Student: Which surface of the target, an archaeal DUF3368 domain-containing protein, does this nanobody cover?

Target: METLIRRFENSENIDSKVLEEEIVFLAKNLEILRITGKISNDAFLDAGMIQGGLSIISNLLSQGLKTQDVKGQLKRLKDKSIVLGNSYPELDQLIESMR

Starting nanobody: QVQLQESGGGLVQPGGSLRLSCAASGRTSSYDIYSWFRQAPGKEREFVAVAFGGLDSTFYADSVQGRFTVSRDDAKNTVYLQMNSLKPEDTAVYYCAIFRPGRASPKYDYWGQGTQVTVSA

A model of the two together, with the target as the first chain:
């Protein structure tokens, strides 16, 4: 989770299309990991909240909000993904290995 | 599925306050993300506020920042929008919407019918 979010953290101009592609990747692979038993349902739901937050940011950018307007929320999502990593230490690597 | 019902709209003078409610029924989840949108006549629907449930955070459109407050009561499956210092440009139909996490689409899954807010002298 945090590896994906860090790709956008320092961008001056987040391309909403690129962010949407990463969200599609994340959503699909979280479902695969849940179905195959690689992650628990609790891990799936908790990661799903962060994915949902990224989807809202993508929606707002597509409506014309500037990257600067959503940076604070992106940082909050990154901080939550770090906390998530403390509860589910293998999750970030599992997601990134599916690239 | 989920049904959303907004209430609390009405006519108010500039500078006044209103509190909108959005009651959710059906198969709700504590992971649902609630948002408020509004649509003035002849304009596109625009974002107002979002309550990130499990993320314990909120986010507002610039036009309402500092005047509107979104809050959430998960025990009642209800989201509130406290609107203070209302202006004529806040006149719109206000919609509650749910985004359900874990889907690949950025589109909102469920929408309410809307409640009219009119700010007029």
């Amino acid at each position: 989770m945090e590896t994906l979010i860090r790709r956008f953290e320092n961008s001056e101009n987040i391309d909403s299309k690129v962010l949407e592609e990463e969200i599609v990747f994340l959503a699909k692979n979280l479902e695969i990991l849940r179905i195959t038993g690689k992650i628990s349902n609790d891990a799936f739901l908790d990661a799903g909240m962060i994915q949902g937050g990224l989807s809202i940011i993508s929606n707002l950018l597509s409506q014309g909000l500037k990257t600067q307007d959503v940076k604070g929320q992106l940082k909050r999502l990154k901080d939550k993904s770090i906390v998530l990593g403390n509860s589910y230490p293998e999750l970030d690597q599992l997601i990134e290995s599916m690239r | 599925q989920v049904q959303l019902q907004e209430s609390g709209g009405g006519l108010v003078q500039p500078g006044g306050s209103l509190r909108l409610s959005c009651a959710a029924s059906g198969r709700t989840s504590s992971y649902d993300i609630y948002s408020w949108f509004r649509q003035a006549p002849g304009k596109e629907r625009e974002f107002v506020a979002v309550a990130f449930g499990g993320l314990d955070s909120t986010f507002y459109a610039d036009s309402v920042q500092g005047r509107f407050t979104v809050s959430r009561d998960d025990a009642k499956n209800t989201v509130y929008l406290q609107m203070n210092s209302l202006k004529p440009e806040d006149t719109a139909v206000y919609y509650c919407a749910i985004f359900r996490p874990g889907r690949a689409s950025p589109k909102y899954d469920y929408w309410g019918q809307g409640t009219q807010v009119t700010v007029s002298a």

Tutor: A mostly helical face, with the target's Gly48, Met49, Gly52 and Ile56 in the middle and charged residues around the rim. Numbering is sequential along each chain, not an antibody scheme. The structures, and every verdict on binding, are computed rather than measured. Each round mutates the baseline, the best design so far.

Student: If we mutate the binder's Tyr31 to Arg, do we lose affinity?

Tutor: Yes, predicted affinity falls. In CDR1, Tyr31 rests against the target's Leu45 and Met49 and hydrogen-bonds to Asp46. The variant cannot be placed reliably, so the cause is unclear.

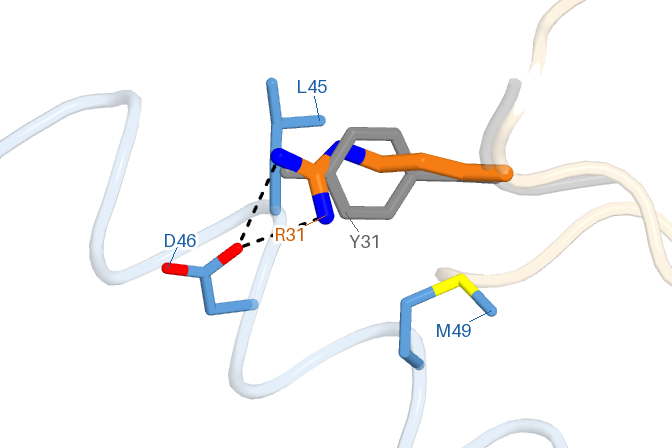
Tyr31 to Arg near Leu45, Asp46 and Met49, with the old side chain gray, the new orange and target residues blue. In every panel, a dashed line is a polar contact in that particular model; only those that persist from model to model count as bonds in the text.

Student: Does Tyr31 to Arg with Phe99 to His improve affinity?

Tutor: No, predicted affinity drops sharply. Phe99, in CDR3, lies against the target's Gly52 and Ser55. His99 seems to deepen the loss here, but no trustworthy pose shows why.

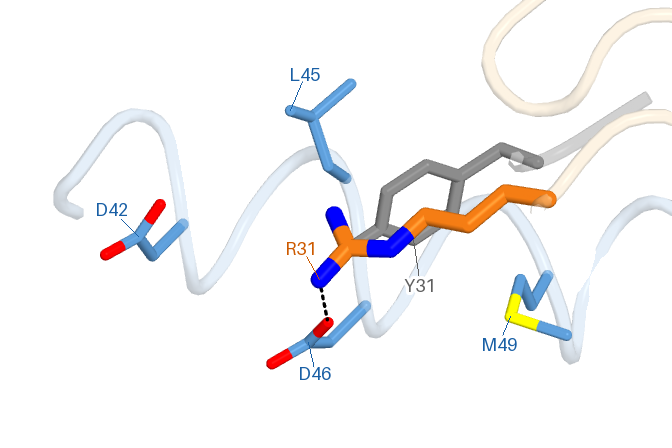
Tyr31 to Arg beside the target's Asp42, Leu45, Asp46 and Met49.

Student: If the baseline acquires Ser57 to Asp, which way does binding move?

Tutor: Upward, most likely. In CDR2, Ser57 only grazes the target's Gln73 and Arg76. Aspartate hydrogen-bonds to the first and forms a salt bridge with the second, so complementary charge probably helps. Asp57 joins the baseline.

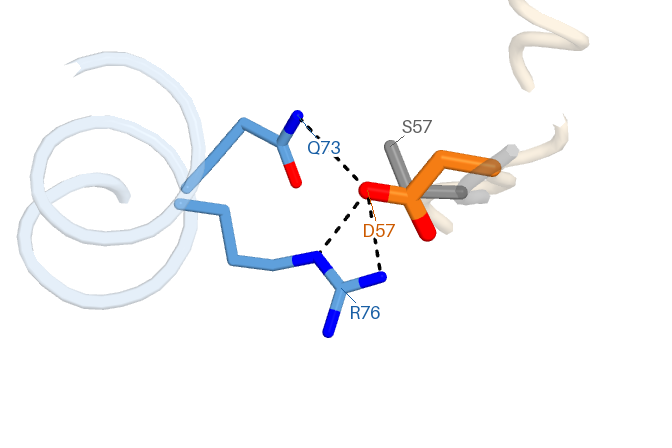
Ser57 to Asp beside the target's Gln73 and Arg76.

Student: Would Tyr31 to Gln with Phe52 to Asn be a step backward?

Tutor: Yes, modelled binding worsens greatly. Phe52, in CDR2, covers the target's Gly53, Ile56 and Gln73. Replacing two rings with smaller amides plausibly costs packing, but the pose is uncertain and neither mutation is isolated.

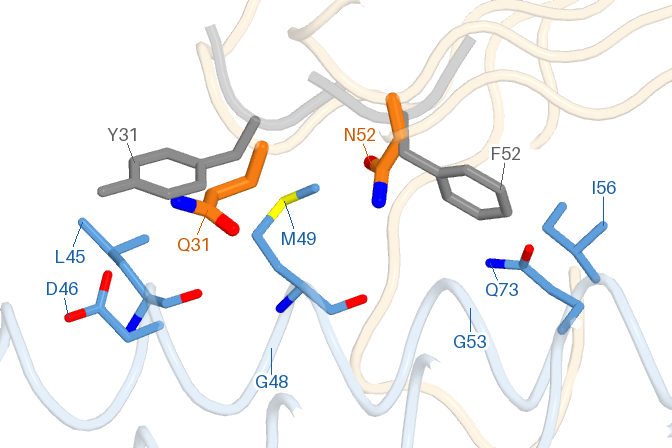
Tyr31 to Gln and Phe52 to Asn, overlaid on the earlier pose near the target's Leu45, Met49 and Ile56.

Student: Does Gly54 to Leu with Pro106 to Tyr weaken or strengthen the association?

Tutor: It is predicted to weaken it. CDR2's position 54 skims the target's Met49 either way. In CDR3, Tyr106 keeps proline's contact with Glu20 and adds Ser55 and a backbone hydrogen bond to Asn59, while the binder's Ser105 bonds to Ser55. These gains don't explain the decline.

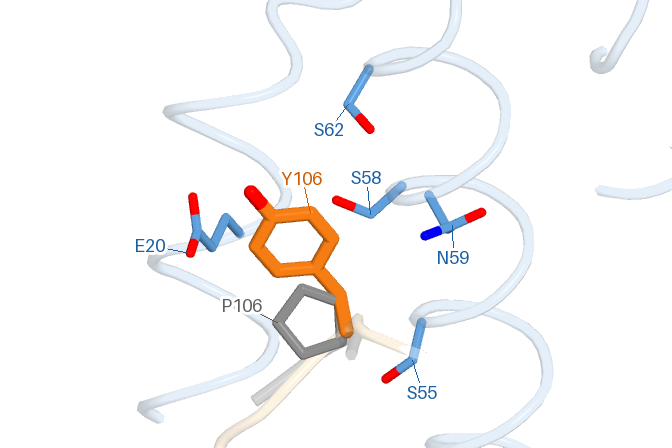
Pro106 to Tyr near the target's Glu20, Ser55 and Asn59.

Student: Do we lose affinity with Gly102 to Asp?

Tutor: Yes, a great deal, by prediction. This CDR3 glycine makes a backbone hydrogen bond to the target's Gln51. The site may dislike a negative charge, though the variant has no dependable pose to confirm that.

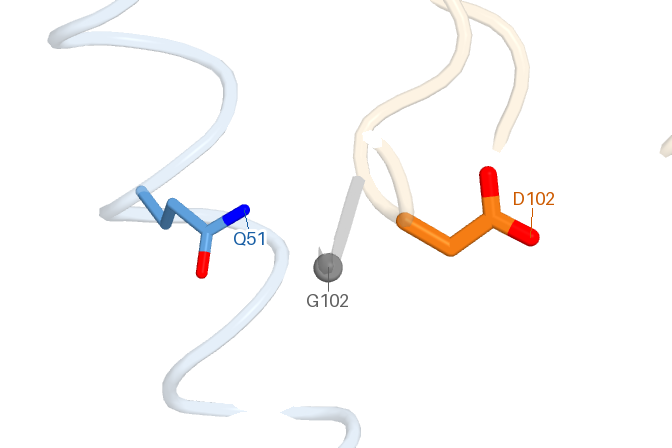
Gly102 to Asp beside the target's Gln51.

Student: Tell me whether Gly54 to Ser with Pro106 to Val improves affinity.

Tutor: Yes, computed affinity improves. Ser54 settles against the target's Met49. Val106 keeps Glu20, adds Ile23, Ser55 and Ser58, and hydrogen-bonds to Asn59 through the backbone. Compact side chains may fit better than the bulkier pair, but the credit can't be divided. Both are carried forward.

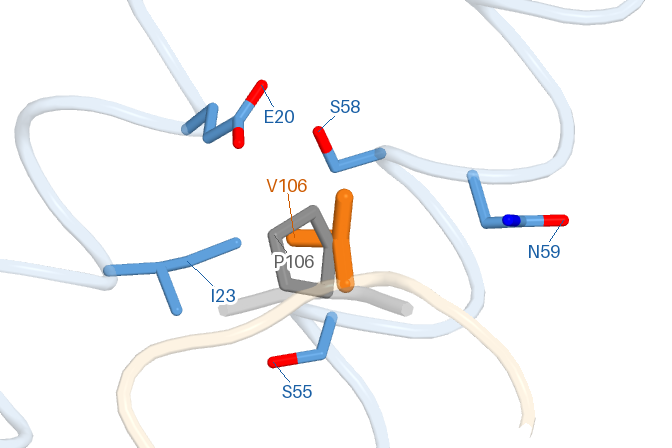
Pro106 to Val among the target's Glu20, Ile23, Ser55, Ser58 and Asn59.

Student: Suppose the baseline gains Tyr31 to Arg and Gly102 to Leu. Where does binding go?

Tutor: Far upward, in the model. Arg31 retains the packing on the target's Leu45 and Met49, adding a hydrogen bond to Leu45's backbone and a salt bridge with Asp46. Leu102 keeps the Gln51 bond and reaches a hydrophobic patch of Leu30, Phe44 and Gly48. Both stay. Arg31 hurt earlier, so its value may depend on its companions.

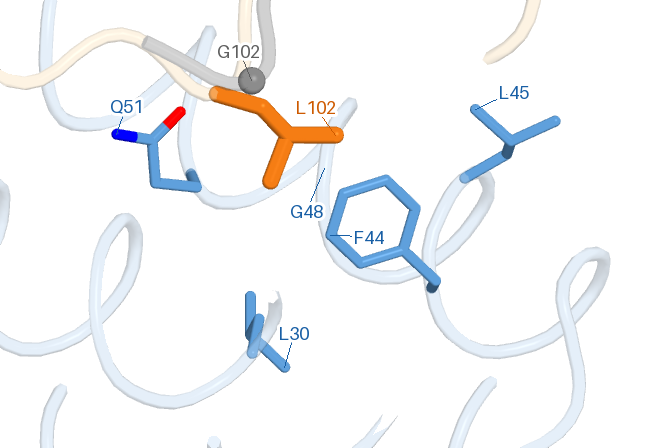
Gly102 to Leu near the target's Leu30, Phe44, Gly48 and Gln51.

Student: Is reverting Arg31 to Tyr and Val106 to Pro a step backward?

Tutor: Yes, a large predicted one. Tyrosine offers the target's Asp46 a hydrogen bond in place of the salt bridge and drops the bond to Leu45. Proline keeps the Asn59 bond but misses Ile23. Either loss could matter.

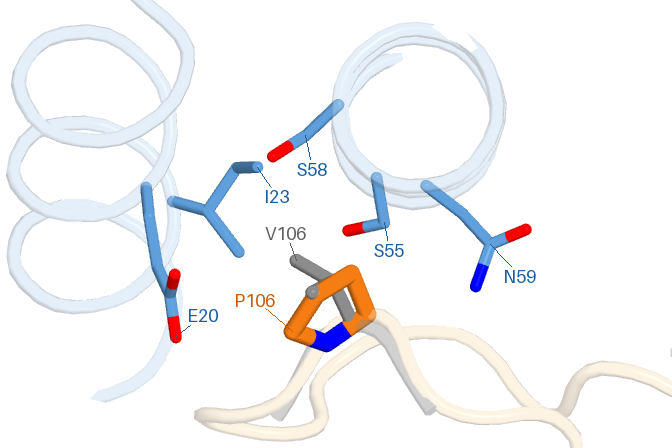
Val106 to Pro near the target's Glu20, Ile23, Ser55 and Asn59.

Student: Does Leu102 to Ala weaken or strengthen the association?

Tutor: It weakens it greatly, by prediction. Alanine keeps the target's Phe44 and Gln51 but loses Leu30 and Gly48, and the binder's Ala104 leaves Val24. This single mutation suggests that filling the hydrophobic patch matters.

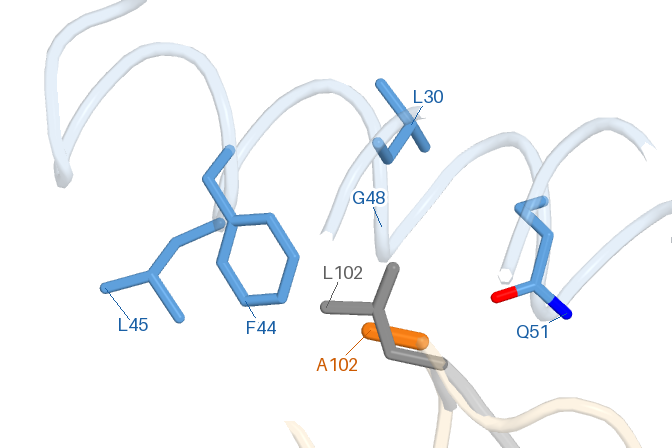
Leu102 to Ala near the target's Leu30, Phe44, Gly48 and Gln51.

Student: If we change Tyr108 to Glu, do we lose affinity?

Tutor: Yes, expected affinity falls steeply. Tyr108, in CDR3, leans on the target's Ile56 and Asn59. A carboxylate is presumably poor cover for isoleucine, although the variant's placement is unreliable.

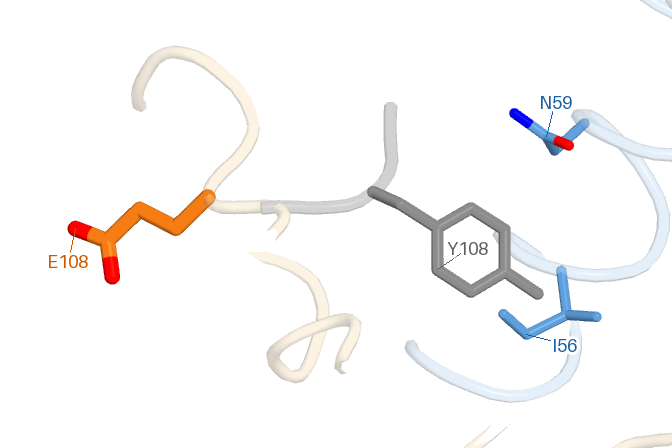
Tyr108 to Glu, overlaid on the earlier pose beside the target's Ile56 and Asn59.

Student: Can you tell me whether Leu102 to Phe improves affinity?

Tutor: No, predicted affinity is about steady. The ring keeps the target's Phe44 and Gly48 and gains Leu45 and Met49, but gives up Leu30 and the Gln51 bond. The binder's Arg31 also loses its salt bridge and hydrogen bond. Gains may offset losses, and Leu102 stays.

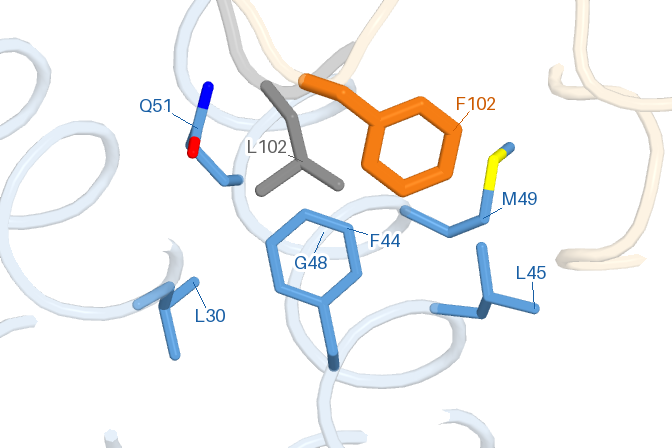
Leu102 to Phe near the target's Leu30, Phe44, Leu45, Met49 and Gln51.

Student: If the baseline now takes Phe99 to His, which way does binding move?

Tutor: Upward, the model says. Histidine keeps the target's Ser55 and Ile56 but leaves Gly52. Elsewhere, the binder's Val50 gains Ile56, Phe59 gains Leu65 and Val106 gains Ser58. The smaller ring may let neighbours settle, though only in this background, given its earlier showing. His99 is kept.

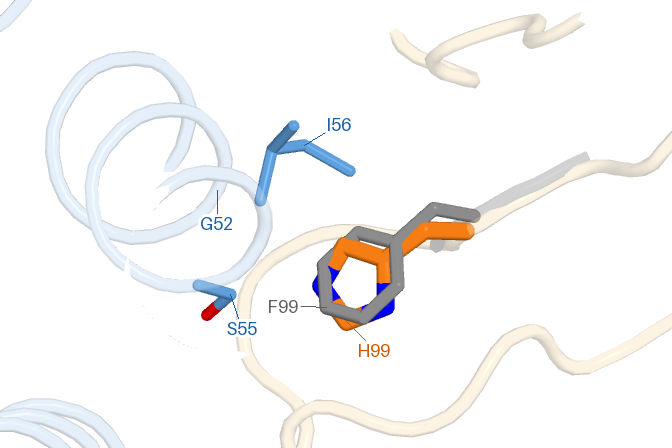
Phe99 to His beside the target's Gly52, Ser55 and Ile56.

Student: Would Phe59 to Tyr set the binder back?

Tutor: Yes, predicted binding worsens markedly. Phe59, in CDR2, nestles among the target's Leu60, Leu65, Asp69, Val70 and Gln73. Tyrosine hydrogen-bonds to Asp69's backbone but packs only against Leu60. The hydroxyl probably prevents a snug fit.

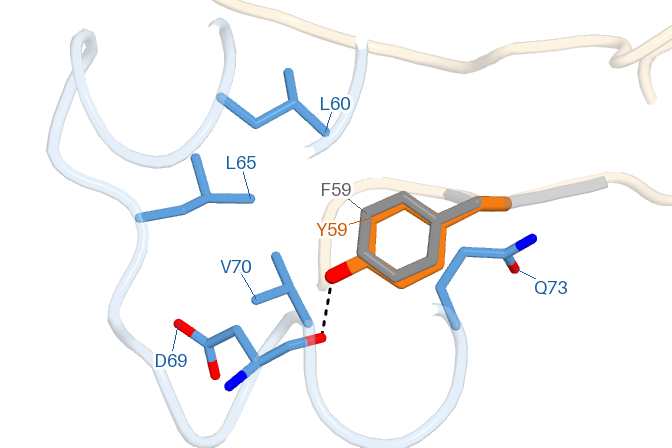
Phe59 to Tyr among the target's Leu60, Leu65, Asp69, Val70 and Gln73.

Student: Does Leu55 to Ala with Phe59 to Arg weaken or strengthen the association?

Tutor: It weakens it greatly, as computed. CDR2's Leu55 touches the target's Met49 and Lys80, with a backbone hydrogen bond to the latter, whereas alanine holds no lasting contact. Arg59 retains only Gln73. The binder's Asp57 gains a salt bridge with Lys80, but lost hydrophobic packing, from either mutation or both, likely outweighs it.

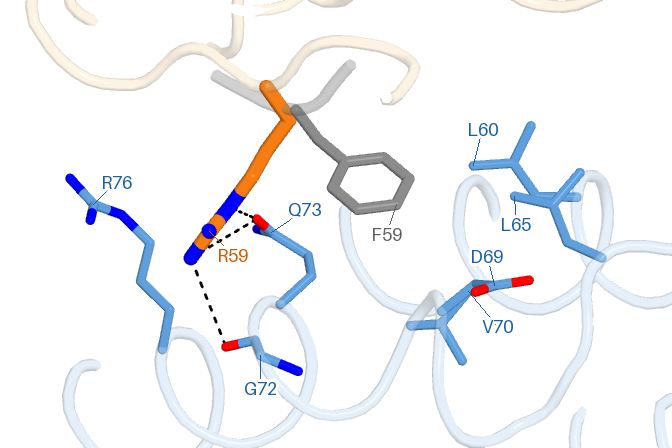
Phe59 to Arg near the target's Leu60, Leu65, Asp69, Val70 and Gln73.

Student: Do we lose affinity with Pro101 to Ala?

Tutor: Yes, predicted affinity falls sharply. Pro101, in CDR3, sits on the target's Gly52, which alanine merely brushes. The binder's Leu102 loses Leu30 and its Gln51 bond, and Arg31 loses its salt bridge. Proline's rigidity may hold the loop in position.

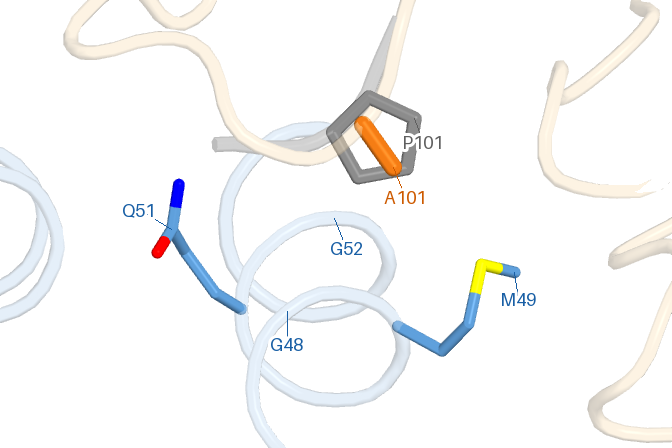
Pro101 to Ala near the target's Gly48, Met49, Gln51 and Gly52.

Student: Which design comes out best overall?

Tutor: The one carrying Arg31, Ser54, Asp57, His99, Leu102 and Val106. It is predicted to bind far better than the start, with a confidently modelled interface.

Final nanobody: QVQLQESGGGLVQPGGSLRLSCAASGRTSSRDIYSWFRQAPGKEREFVAVAFGSLDDTFYADSVQGRFTVSRDDAKNTVYLQMNSLKPEDTAVYYCAIHRPLRASVKYDYWGQGTQVTVSA

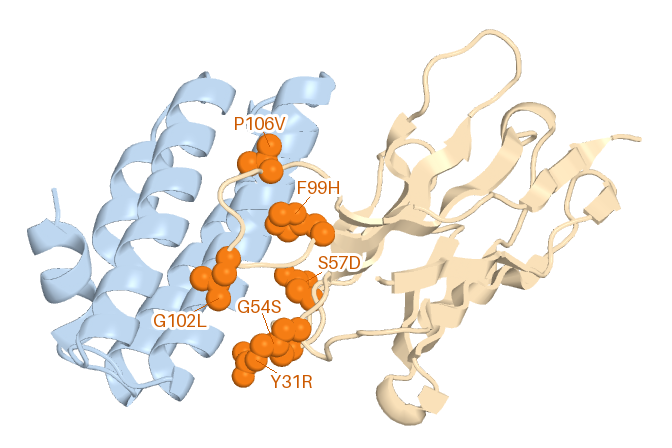
The final complex, target pale blue and binder pale orange, with side chains that differ from the start as orange spheres.

Student: So what does this target want from a binder?

Tutor: The predictions favor hydrophobic packing flanked by matched charges. Binder position 102 needs leucine or phenylalanine against the target's Phe44 patch, with proline at 101. Position 59 prefers phenylalanine beside Leu60 and Val70, and Tyr108 is best left on Ile56. At the rim, aspartate at 57 pairs with Arg76.

Arg31 facing Asp46 and the smaller His99 are favored only in the later designs. Compact Ser54 and Val106, and hydrophobic Phe52 and Leu55, have support only from paired mutations.

The predictions argue against acids at 102 or 108, alanine at 101 or 102, and polar additions at 59, where a new hydrogen bond appears not to repay lost packing.